# An antibody Fv against a Chloroflexota lytic transglycosylase domain

The binder covered a short strand, its flanking loops and a nearby tryptophan-bearing loop on a lytic transglycosylase domain-containing protein from a Chloroflexota bacterium. All structures and outcomes here were computed, and none was tested experimentally.

Target: MIVAATPPAPAPKPIAPPAFTPPPPGSGGDGLAAIYAVFGNSPGLSWALRVANCESHYNPLAVNRSSGASGLFQFMPATWNANFPGQNIWDPYAQARGALVFYNAGRQSAWTCK

Starting binder: VH: QVQLQESGPGLVKPSETLSLTCTVSGGSISESYEFWGWIRQPPGKGLEWIGSIFNSEITLYNPSLKSRVTISVDTSKNQFSLKMNSMTAADTAVYYCARLEDDDSGDEFITLEEYFAYWGQGTLVTVSS VL: QSALTQPPSVSGAPGQRVAISCTGSSANIRSGSDVHWYQQLPRTAPKLLIYGNNKRSSGVPDRFSGSQSGTSASLVITGLQPEDEADYFCQSFEYRPPIYVFGTGTKVTVL

In silico complex, binder last:
Amino acid sequence: MIVAATPPAPAPKPIAPPAFTPPPPGSGGDGLAAIYAVFGNSPGLSWALRVANCESHYNPLAVNRSSGASGLFQFMPATWNANFPGQNIWDPYAQARGALVFYNAGRQSAWTCK
Amino acid sequence: QVQLQESGPGLVKPSETLSLTCTVSGGSISESYEFWGWIRQPPGKGLEWIGSIFNSEITLYNPSLKSRVTISVDTSKNQFSLKMNSMTAADTAVYYCARLEDDDSGDEFITLEEYFAYWGQGTLVTVSS
Amino acid sequence: QSALTQPPSVSGAPGQRVAISCTGSSANIRSGSDVHWYQQLPRTAPKLLIYGNNKRSSGVPDRFSGSQSGTSASLVITGLQPEDEADYFCQSFEYRPPIYVFGTGTKVTVL
Repeated sequence: MIVAATPPAPAPKPIAPPAFTPPPPGSGGDGLAAIYAVFGNSPGLSWALRVANCESHYNPLAVNRSSGASGLFQFMPATWNANFPGQNIWDPYAQARGALVFYNAGRQSAWTCK
Repeated sequence: QVQLQESGPGLVKPSETLSLTCTVSGGSISESYEFWGWIRQPPGKGLEWIGSIFNSEITLYNPSLKSRVTISVDTSKNQFSLKMNSMTAADTAVYYCARLEDDDSGDEFITLEEYFAYWGQGTLVTVSS
Repeated sequence: QSALTQPPSVSGAPGQRVAISCTGSSANIRSGSDVHWYQQLPRTAPKLLIYGNNKRSSGVPDRFSGSQSGTSASLVITGLQPEDEADYFCQSFEYRPPIYVFGTGTKVTVL
């Protein structure tokens, strides 16, 4: 387990857009709720919001037709199973926790969305 | 346009393995990038989803059946198959294959809130000693 | 396993309105989720009737309509016809764990 993330510089943006609005119910709302719960006041919050929006539009049930990338942060199933065995790839909280692990390890380049 | 047809034995002995095949015509499994599924219906009862497969990469199984079910694709024959181990009388049912679709028309993505758009005719499988 | 609850049967005379409820829980029907409906004529395979809560499949008459609210969905048939006598099933998706969940089924009888 690597806990490497220290906040180096201040986050580039002051606040994510839906700071006080509860996430909508359904698949999109569950995705935003998970990001805020996991990334809270983390320096990675802005990054997580941008990436999840670009990758899945916050939909934890999204599957990329060409690659099979799945879930809120569009993990490849092979990568997910190797790094998070036994965890439900469709669970937005598991996805957000997985994304945080990668963020803290400096592996943001695993996503083409920025 | 897409048509599905189940094939396999109509009679299976208890404890044996059921093997069914769904032949797809009017469309291509390897080029459609959709989920393909199996559903069953005991006589006079409701529908139960067994499992689904996406291009051999992603399988979803009903948790109640997962320990004894395998779904696979043969792209060269444009078929997908169901194997179900340890059959019992409770498994007597009409078995359907189907193609899933979602109502989100995005070409890059599907969402798992899908519906069963095309169904096979169904095949009755009786489990009897 | 999970199932969506439907009344076992409903009936009406030709021309009447019938409604079929489909009741779930927050795990499988909630605001923003999709519920789909199937018609199964006697001794035939199910056929998609309504998808995405309220969209009719190709060829489905406009006397069929669907709606979803809270943890429930409803299928309404207006102007009931003899050929509408069939079994009707709702279906949703539950993602913890991923399950396609069908309703218990409703037999519509035309009197």

Numbering runs sequentially along each chain rather than following an antibody scheme. In the starting model, heavy-chain CDR-H3 lay along the target, making backbone hydrogen bonds to L61, V63 and R65. Light-chain CDR-L3 rested against target L61, W90 and P92.

## Heavy-chain T111S and L112I

With T111S and L112I in CDR-H3, the binder was predicted to be on par with the starting design, which remained the running best. The serine lost threonine's hydrogen bond to target N59. The isoleucine kept the backbone bond to target L61 and the packing against L61 and W90, but lost V63. The pose shifted, and new contacts, including heavy-chain F35 against target W90, may have compensated.

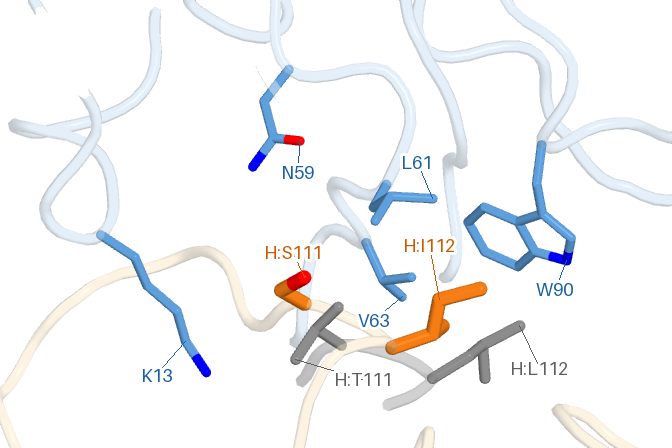
Heavy-chain T111S and L112I near target N59, L61, V63 and W90, with old side chains gray, new ones orange and target residues blue. In every panel, a dashed line is a polar contact in that particular model; a bond that most other predictions lack is treated as absent in the text.

## Light-chain F93I

The predicted outcome of F93I in CDR-L3 was a loss of engagement. The phenylalanine had packed against target L61, whereas the variant could not be placed reliably. Isoleucine is also hydrophobic, but may have lacked the ring's reach and flat face.

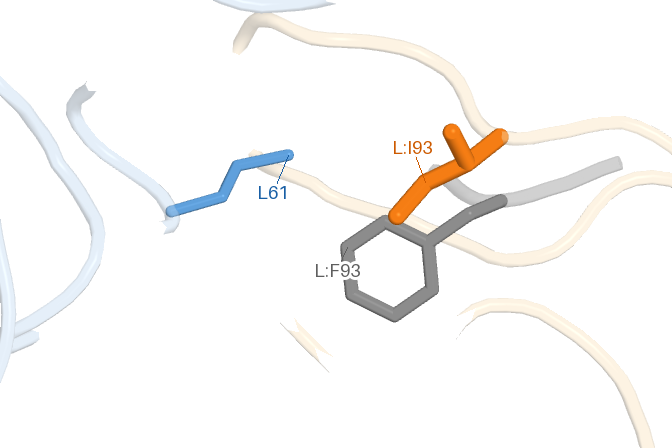
Light-chain F93I beside target L61.

## Heavy-chain I110E

Introducing I110E into CDR-H3 lowered the predicted affinity. The isoleucine had made a backbone hydrogen bond with target V63 and lain against R65; glutamate gave no trustworthy pose. An acid beside an arginine looks attractive, but this site probably needed a compact nonpolar side chain.

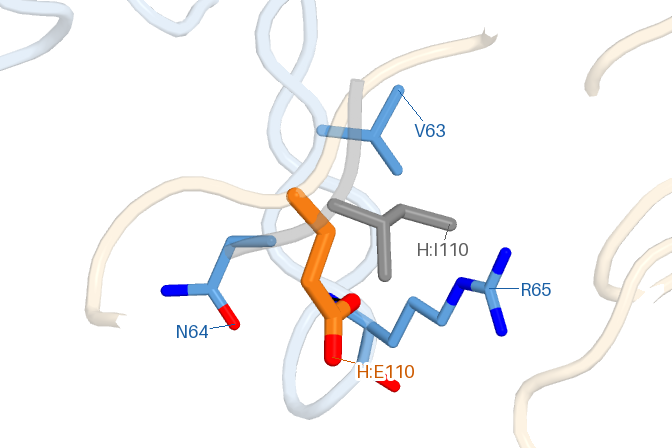
Heavy-chain I110E with target V63, N64 and R65.

## Light-chain P97N

P97N in CDR-L3 left modelled binding level with the running best and was not kept. Both proline and asparagine only grazed target N88, suggesting that this position contributed little.

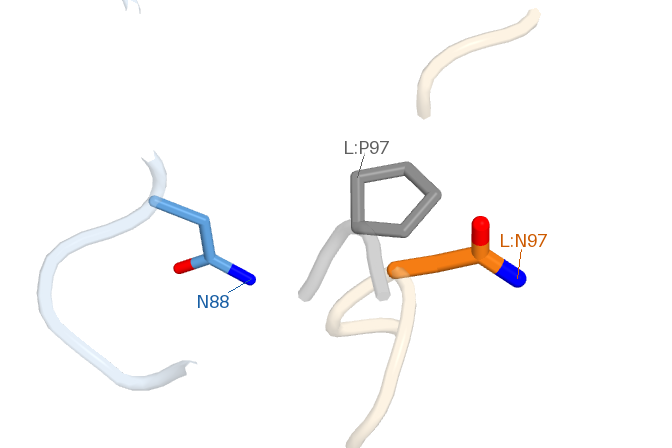
Light-chain P97N near target N88.

## Light-chain R30Y

For R30Y in CDR-L1, the computed result was poorer engagement. The arginine had formed a salt bridge with target D30, which neutral tyrosine cannot do. Losing that pair was a plausible cause, although the variant's pose was too uncertain to inspect.

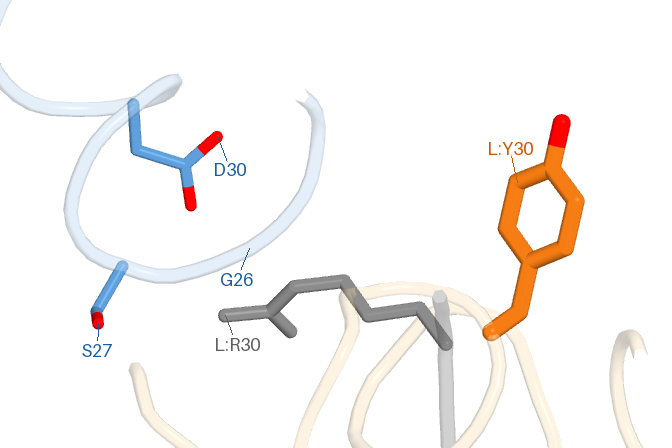
Light-chain R30Y laid onto the earlier design's pose, with target G26, S27 and D30.

## Heavy-chain D107S and I110Y

Together, D107S and I110Y in CDR-H3 reduced the expected affinity. D107 had made a backbone hydrogen bond to target R65, while I110 had engaged V63 and R65. No dependable pose emerged, and the two mutations' effects could not be separated.

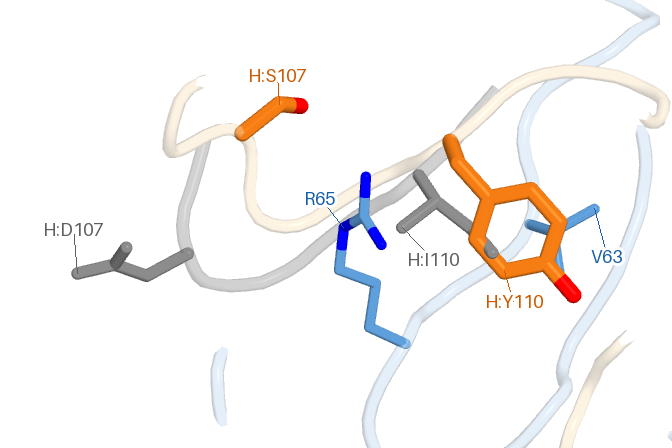
Heavy-chain D107S and I110Y with target V63 and R65.

## Light-chain Y95R

Y95R in CDR-L3 was predicted to bind more tightly and became the running best. The tyrosine had hydrogen-bonded to target D30, made a backbone bond to N88 and packed against L61 and P92. Arginine kept only the L61 contact, while heavy-chain I58 picked up target W90. These contacts did not readily explain the gain. Positive charge may have suited the neighborhood of target D30, though the new arginine formed no salt bridge.

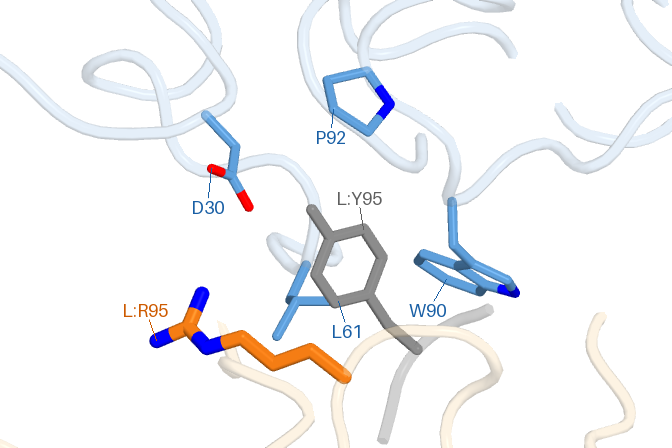
Light-chain Y95R among target D30, L61, W90 and P92.

## Heavy-chain E108D

The effect of E108D in CDR-H3 on predicted engagement was negligible, so glutamate stayed. Both residues bonded to target R65 backbone to backbone, an interaction that a shorter side chain need not disturb.

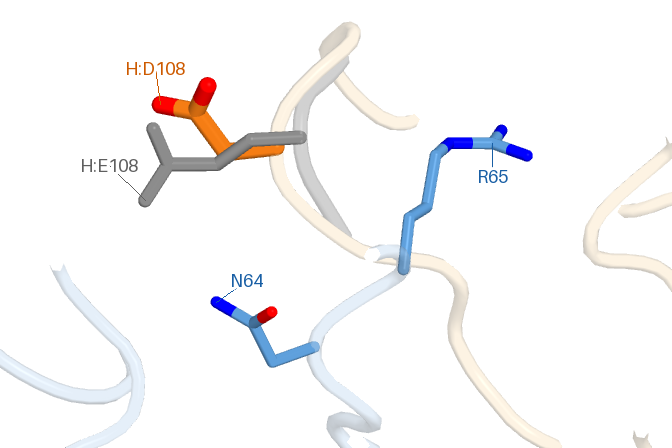
Heavy-chain E108D beside target N64 and R65.

## Heavy-chain I110F

Placing I110F in CDR-H3 weakened the modelled affinity. Isoleucine had held target V63 and R65, but the phenylalanine variant found no convincing pose. Hydrophobicity alone seemed insufficient here, perhaps because the ring was too large.

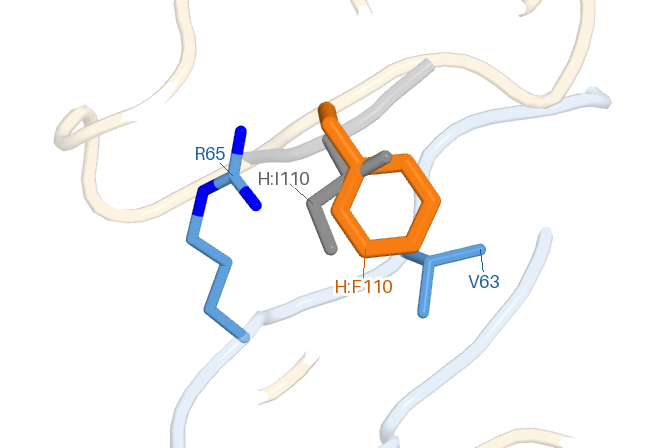
Heavy-chain I110F with target V63 and R65.

## Heavy-chain F109I

F109I in CDR-H3 was computed to bind about as well as the running best and was not adopted. Phenylalanine had touched target V63, N64 and Q74; isoleucine exchanged Q74 for A62. Heavy-chain E108 gained hydrogen bonds to target N64 and S66, while heavy-chain D102 lost its salt bridge with target R65. The changes apparently balanced out.

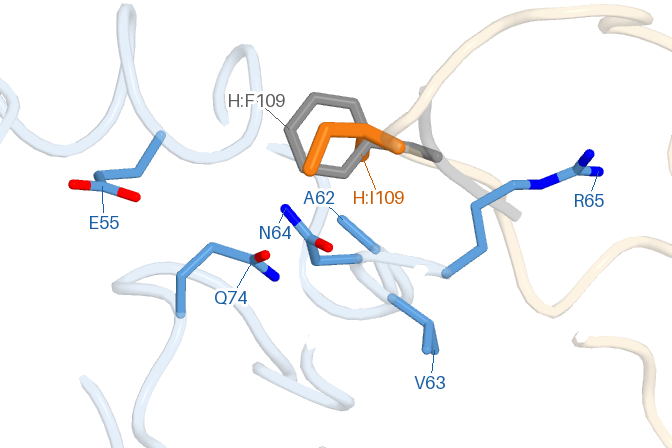
Heavy-chain F109I with target A62, V63, N64 and Q74.

## Light-chain F93Y and R95E

The predicted outcome of F93Y with R95E in CDR-L3 was a large loss. Both original residues had packed against target L61, and the variant had no reliable pose. A hydroxyl beside that leucine could have been costly, as could a negative charge near target D30, but neither was tested alone.

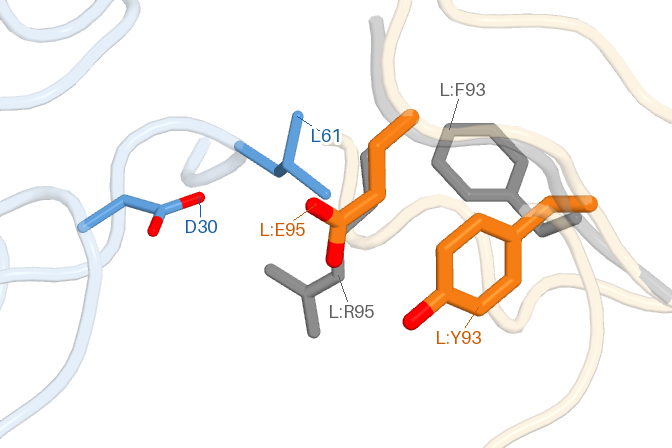
Light-chain F93Y and R95E laid onto the earlier design's pose, with target D30 and L61.

## Heavy-chain S32G and Y33K

Introducing S32G and Y33K into CDR-H1 raised the predicted affinity, and both were carried forward. Position 32 made no persistent target contact before or after. Lysine, like tyrosine, packed against target R65 and made a backbone hydrogen bond to it, while heavy-chain E34 lost its salt bridge to that arginine. The contacts left the gain unexplained, and neither mutation could be credited alone.

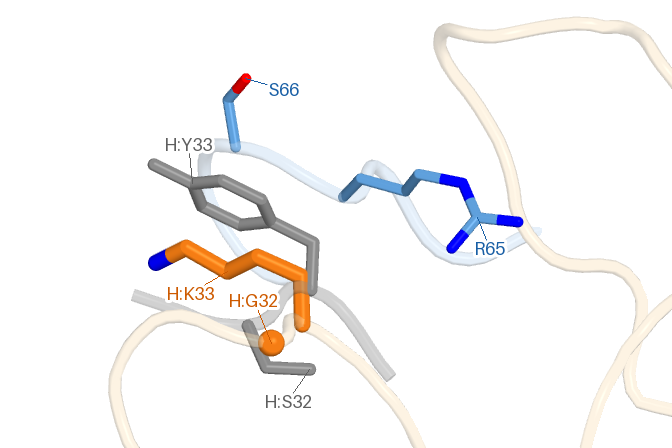
Heavy-chain S32G and Y33K near target R65 and S66.

## Light-chain R96Y

R96Y in CDR-L3 gave tighter predicted binding and became the running best. The arginine, salt-bridged to target D91 at the start, by now only rested against target Y93. Tyrosine settled against target P60, L61, W90, D91 and P92, and heavy-chain I58 and L112 gained packing on target V63. An aromatic ring probably suited this patch of prolines, leucine and tryptophan better than a flexible charged side chain.

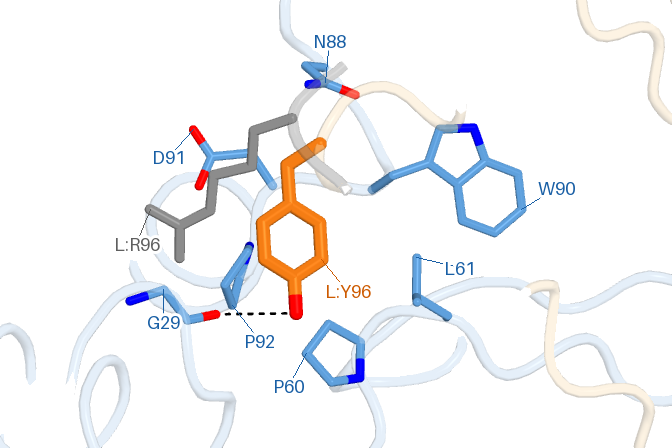
Light-chain R96Y among target P60, L61, W90, D91 and P92.

## Heavy-chain I110F on the updated binder

On this background, the computed result of I110F was a steep loss of engagement. Phenylalanine kept isoleucine's backbone bond to target V63 and its contact with R65, and also packed against V63. However, heavy-chain F35 and I58 both lost their contacts with that valine, suggesting that the ring crowded out its neighbors.

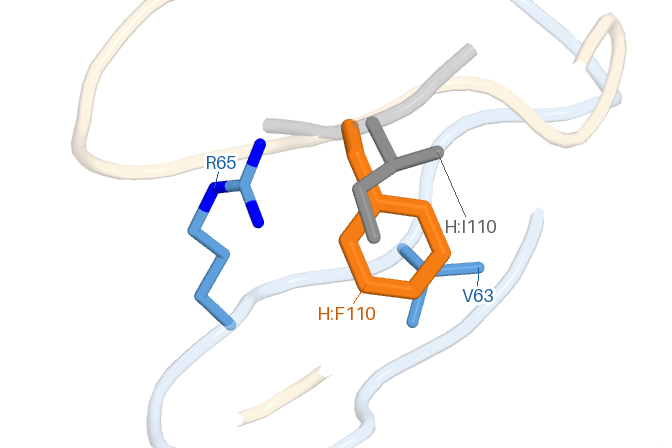
Heavy-chain I110F against target V63 and R65.

## Heavy-chain D107S

On its own, D107S in CDR-H3 lowered the expected affinity. The aspartate had by now only brushed target R65, whereas serine made a backbone hydrogen bond to it. Heavy-chain E108 and F109 also gained contacts, but heavy-chain L112 lost target V63. That lost packing, or the removal of negative charge near R65, may have outweighed the gains.

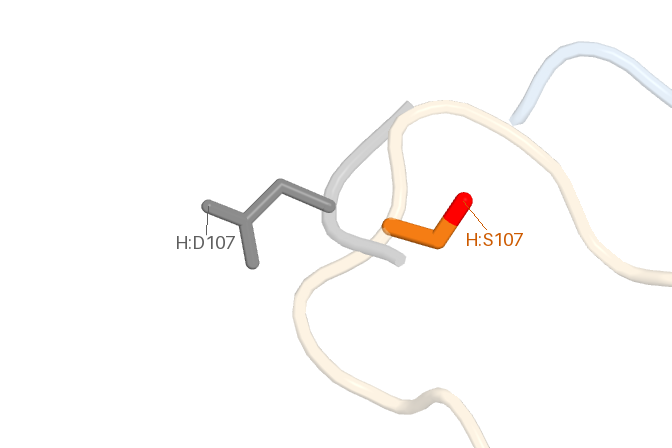
Heavy-chain D107S, with no target residue close enough to be drawn.

## Heavy-chain F109Y and I110F

With F109Y and I110F in CDR-H3, predicted binding was far looser than for the running best. The tyrosine added a hydrogen bond to target N64 but gave up Q74. F110 again kept the backbone bond and packed against target V63 and R65, while heavy-chain F35 and I58 lost V63. Light-chain Y96 also lost target L61. The resemblance to I110F alone suggested that F109Y did not rescue it.

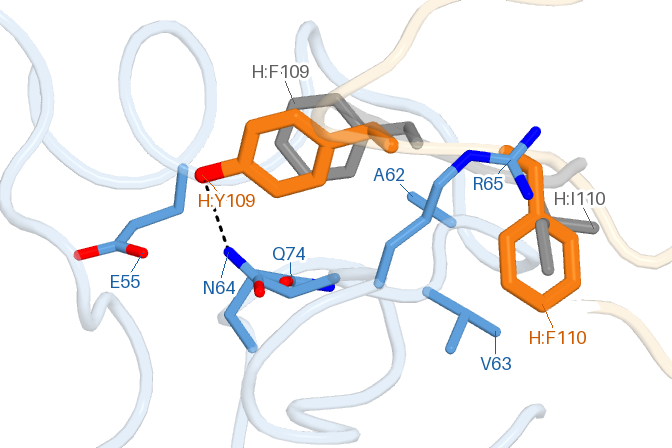
Heavy-chain F109Y and I110F with target V63, N64, R65 and Q74.

## What the predictions favored

The best design overall carried heavy-chain S32G and Y33K with light-chain Y95R and R96Y. It was predicted to bind far better than the start, with moderate confidence in its interface.

Final binder: VH: QVQLQESGPGLVKPSETLSLTCTVSGGSISEGKEFWGWIRQPPGKGLEWIGSIFNSEITLYNPSLKSRVTISVDTSKNQFSLKMNSMTAADTAVYYCARLEDDDSGDEFITLEEYFAYWGQGTLVTVSS VL: QSALTQPPSVSGAPGQRVAISCTGSSANIRSGSDVHWYQQLPRTAPKLLIYGNNKRSSGVPDRFSGSQSGTSASLVITGLQPEDEADYFCQSFERYPPIYVFGTGTKVTVL

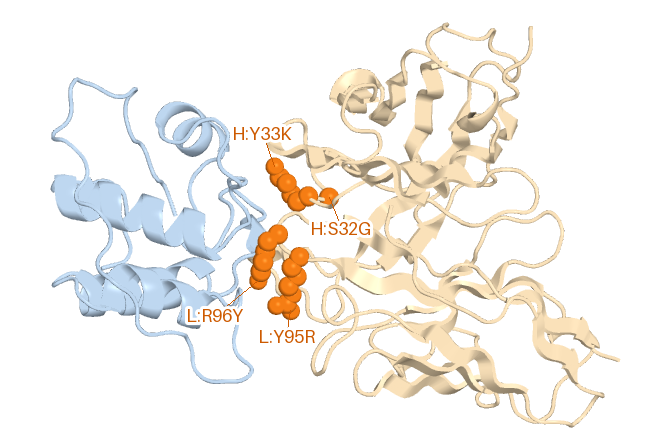
The final complex, with the target pale blue, the binder pale orange and side chains that differ from the start as orange spheres.

The predictions favored a CDR-H3 that paired its backbone with target L61, V63 and R65 through heavy-chain positions 112, 110 and 108. Position 110 did best as compact isoleucine, apparently leaving room for heavy-chain F35 and I58 around target V63. Heavy-chain K33, F54 and D102 surrounded target R65, with D102 supplying the salt bridge. Heavy-chain positions 108, 109, 111 and 112 tolerated some conservative changes, the last two as a pair.

On the light chain, the models preferred phenylalanine at 93 and arginine at 95 against target L61, and tyrosine at 96 across the patch formed by target P60, W90 and P92. They argued against aromatic or acidic residues at heavy-chain 110, against pairing light-chain F93Y with R95E, and against light-chain R30Y or heavy-chain D107S, which removed charges near oppositely charged target residues.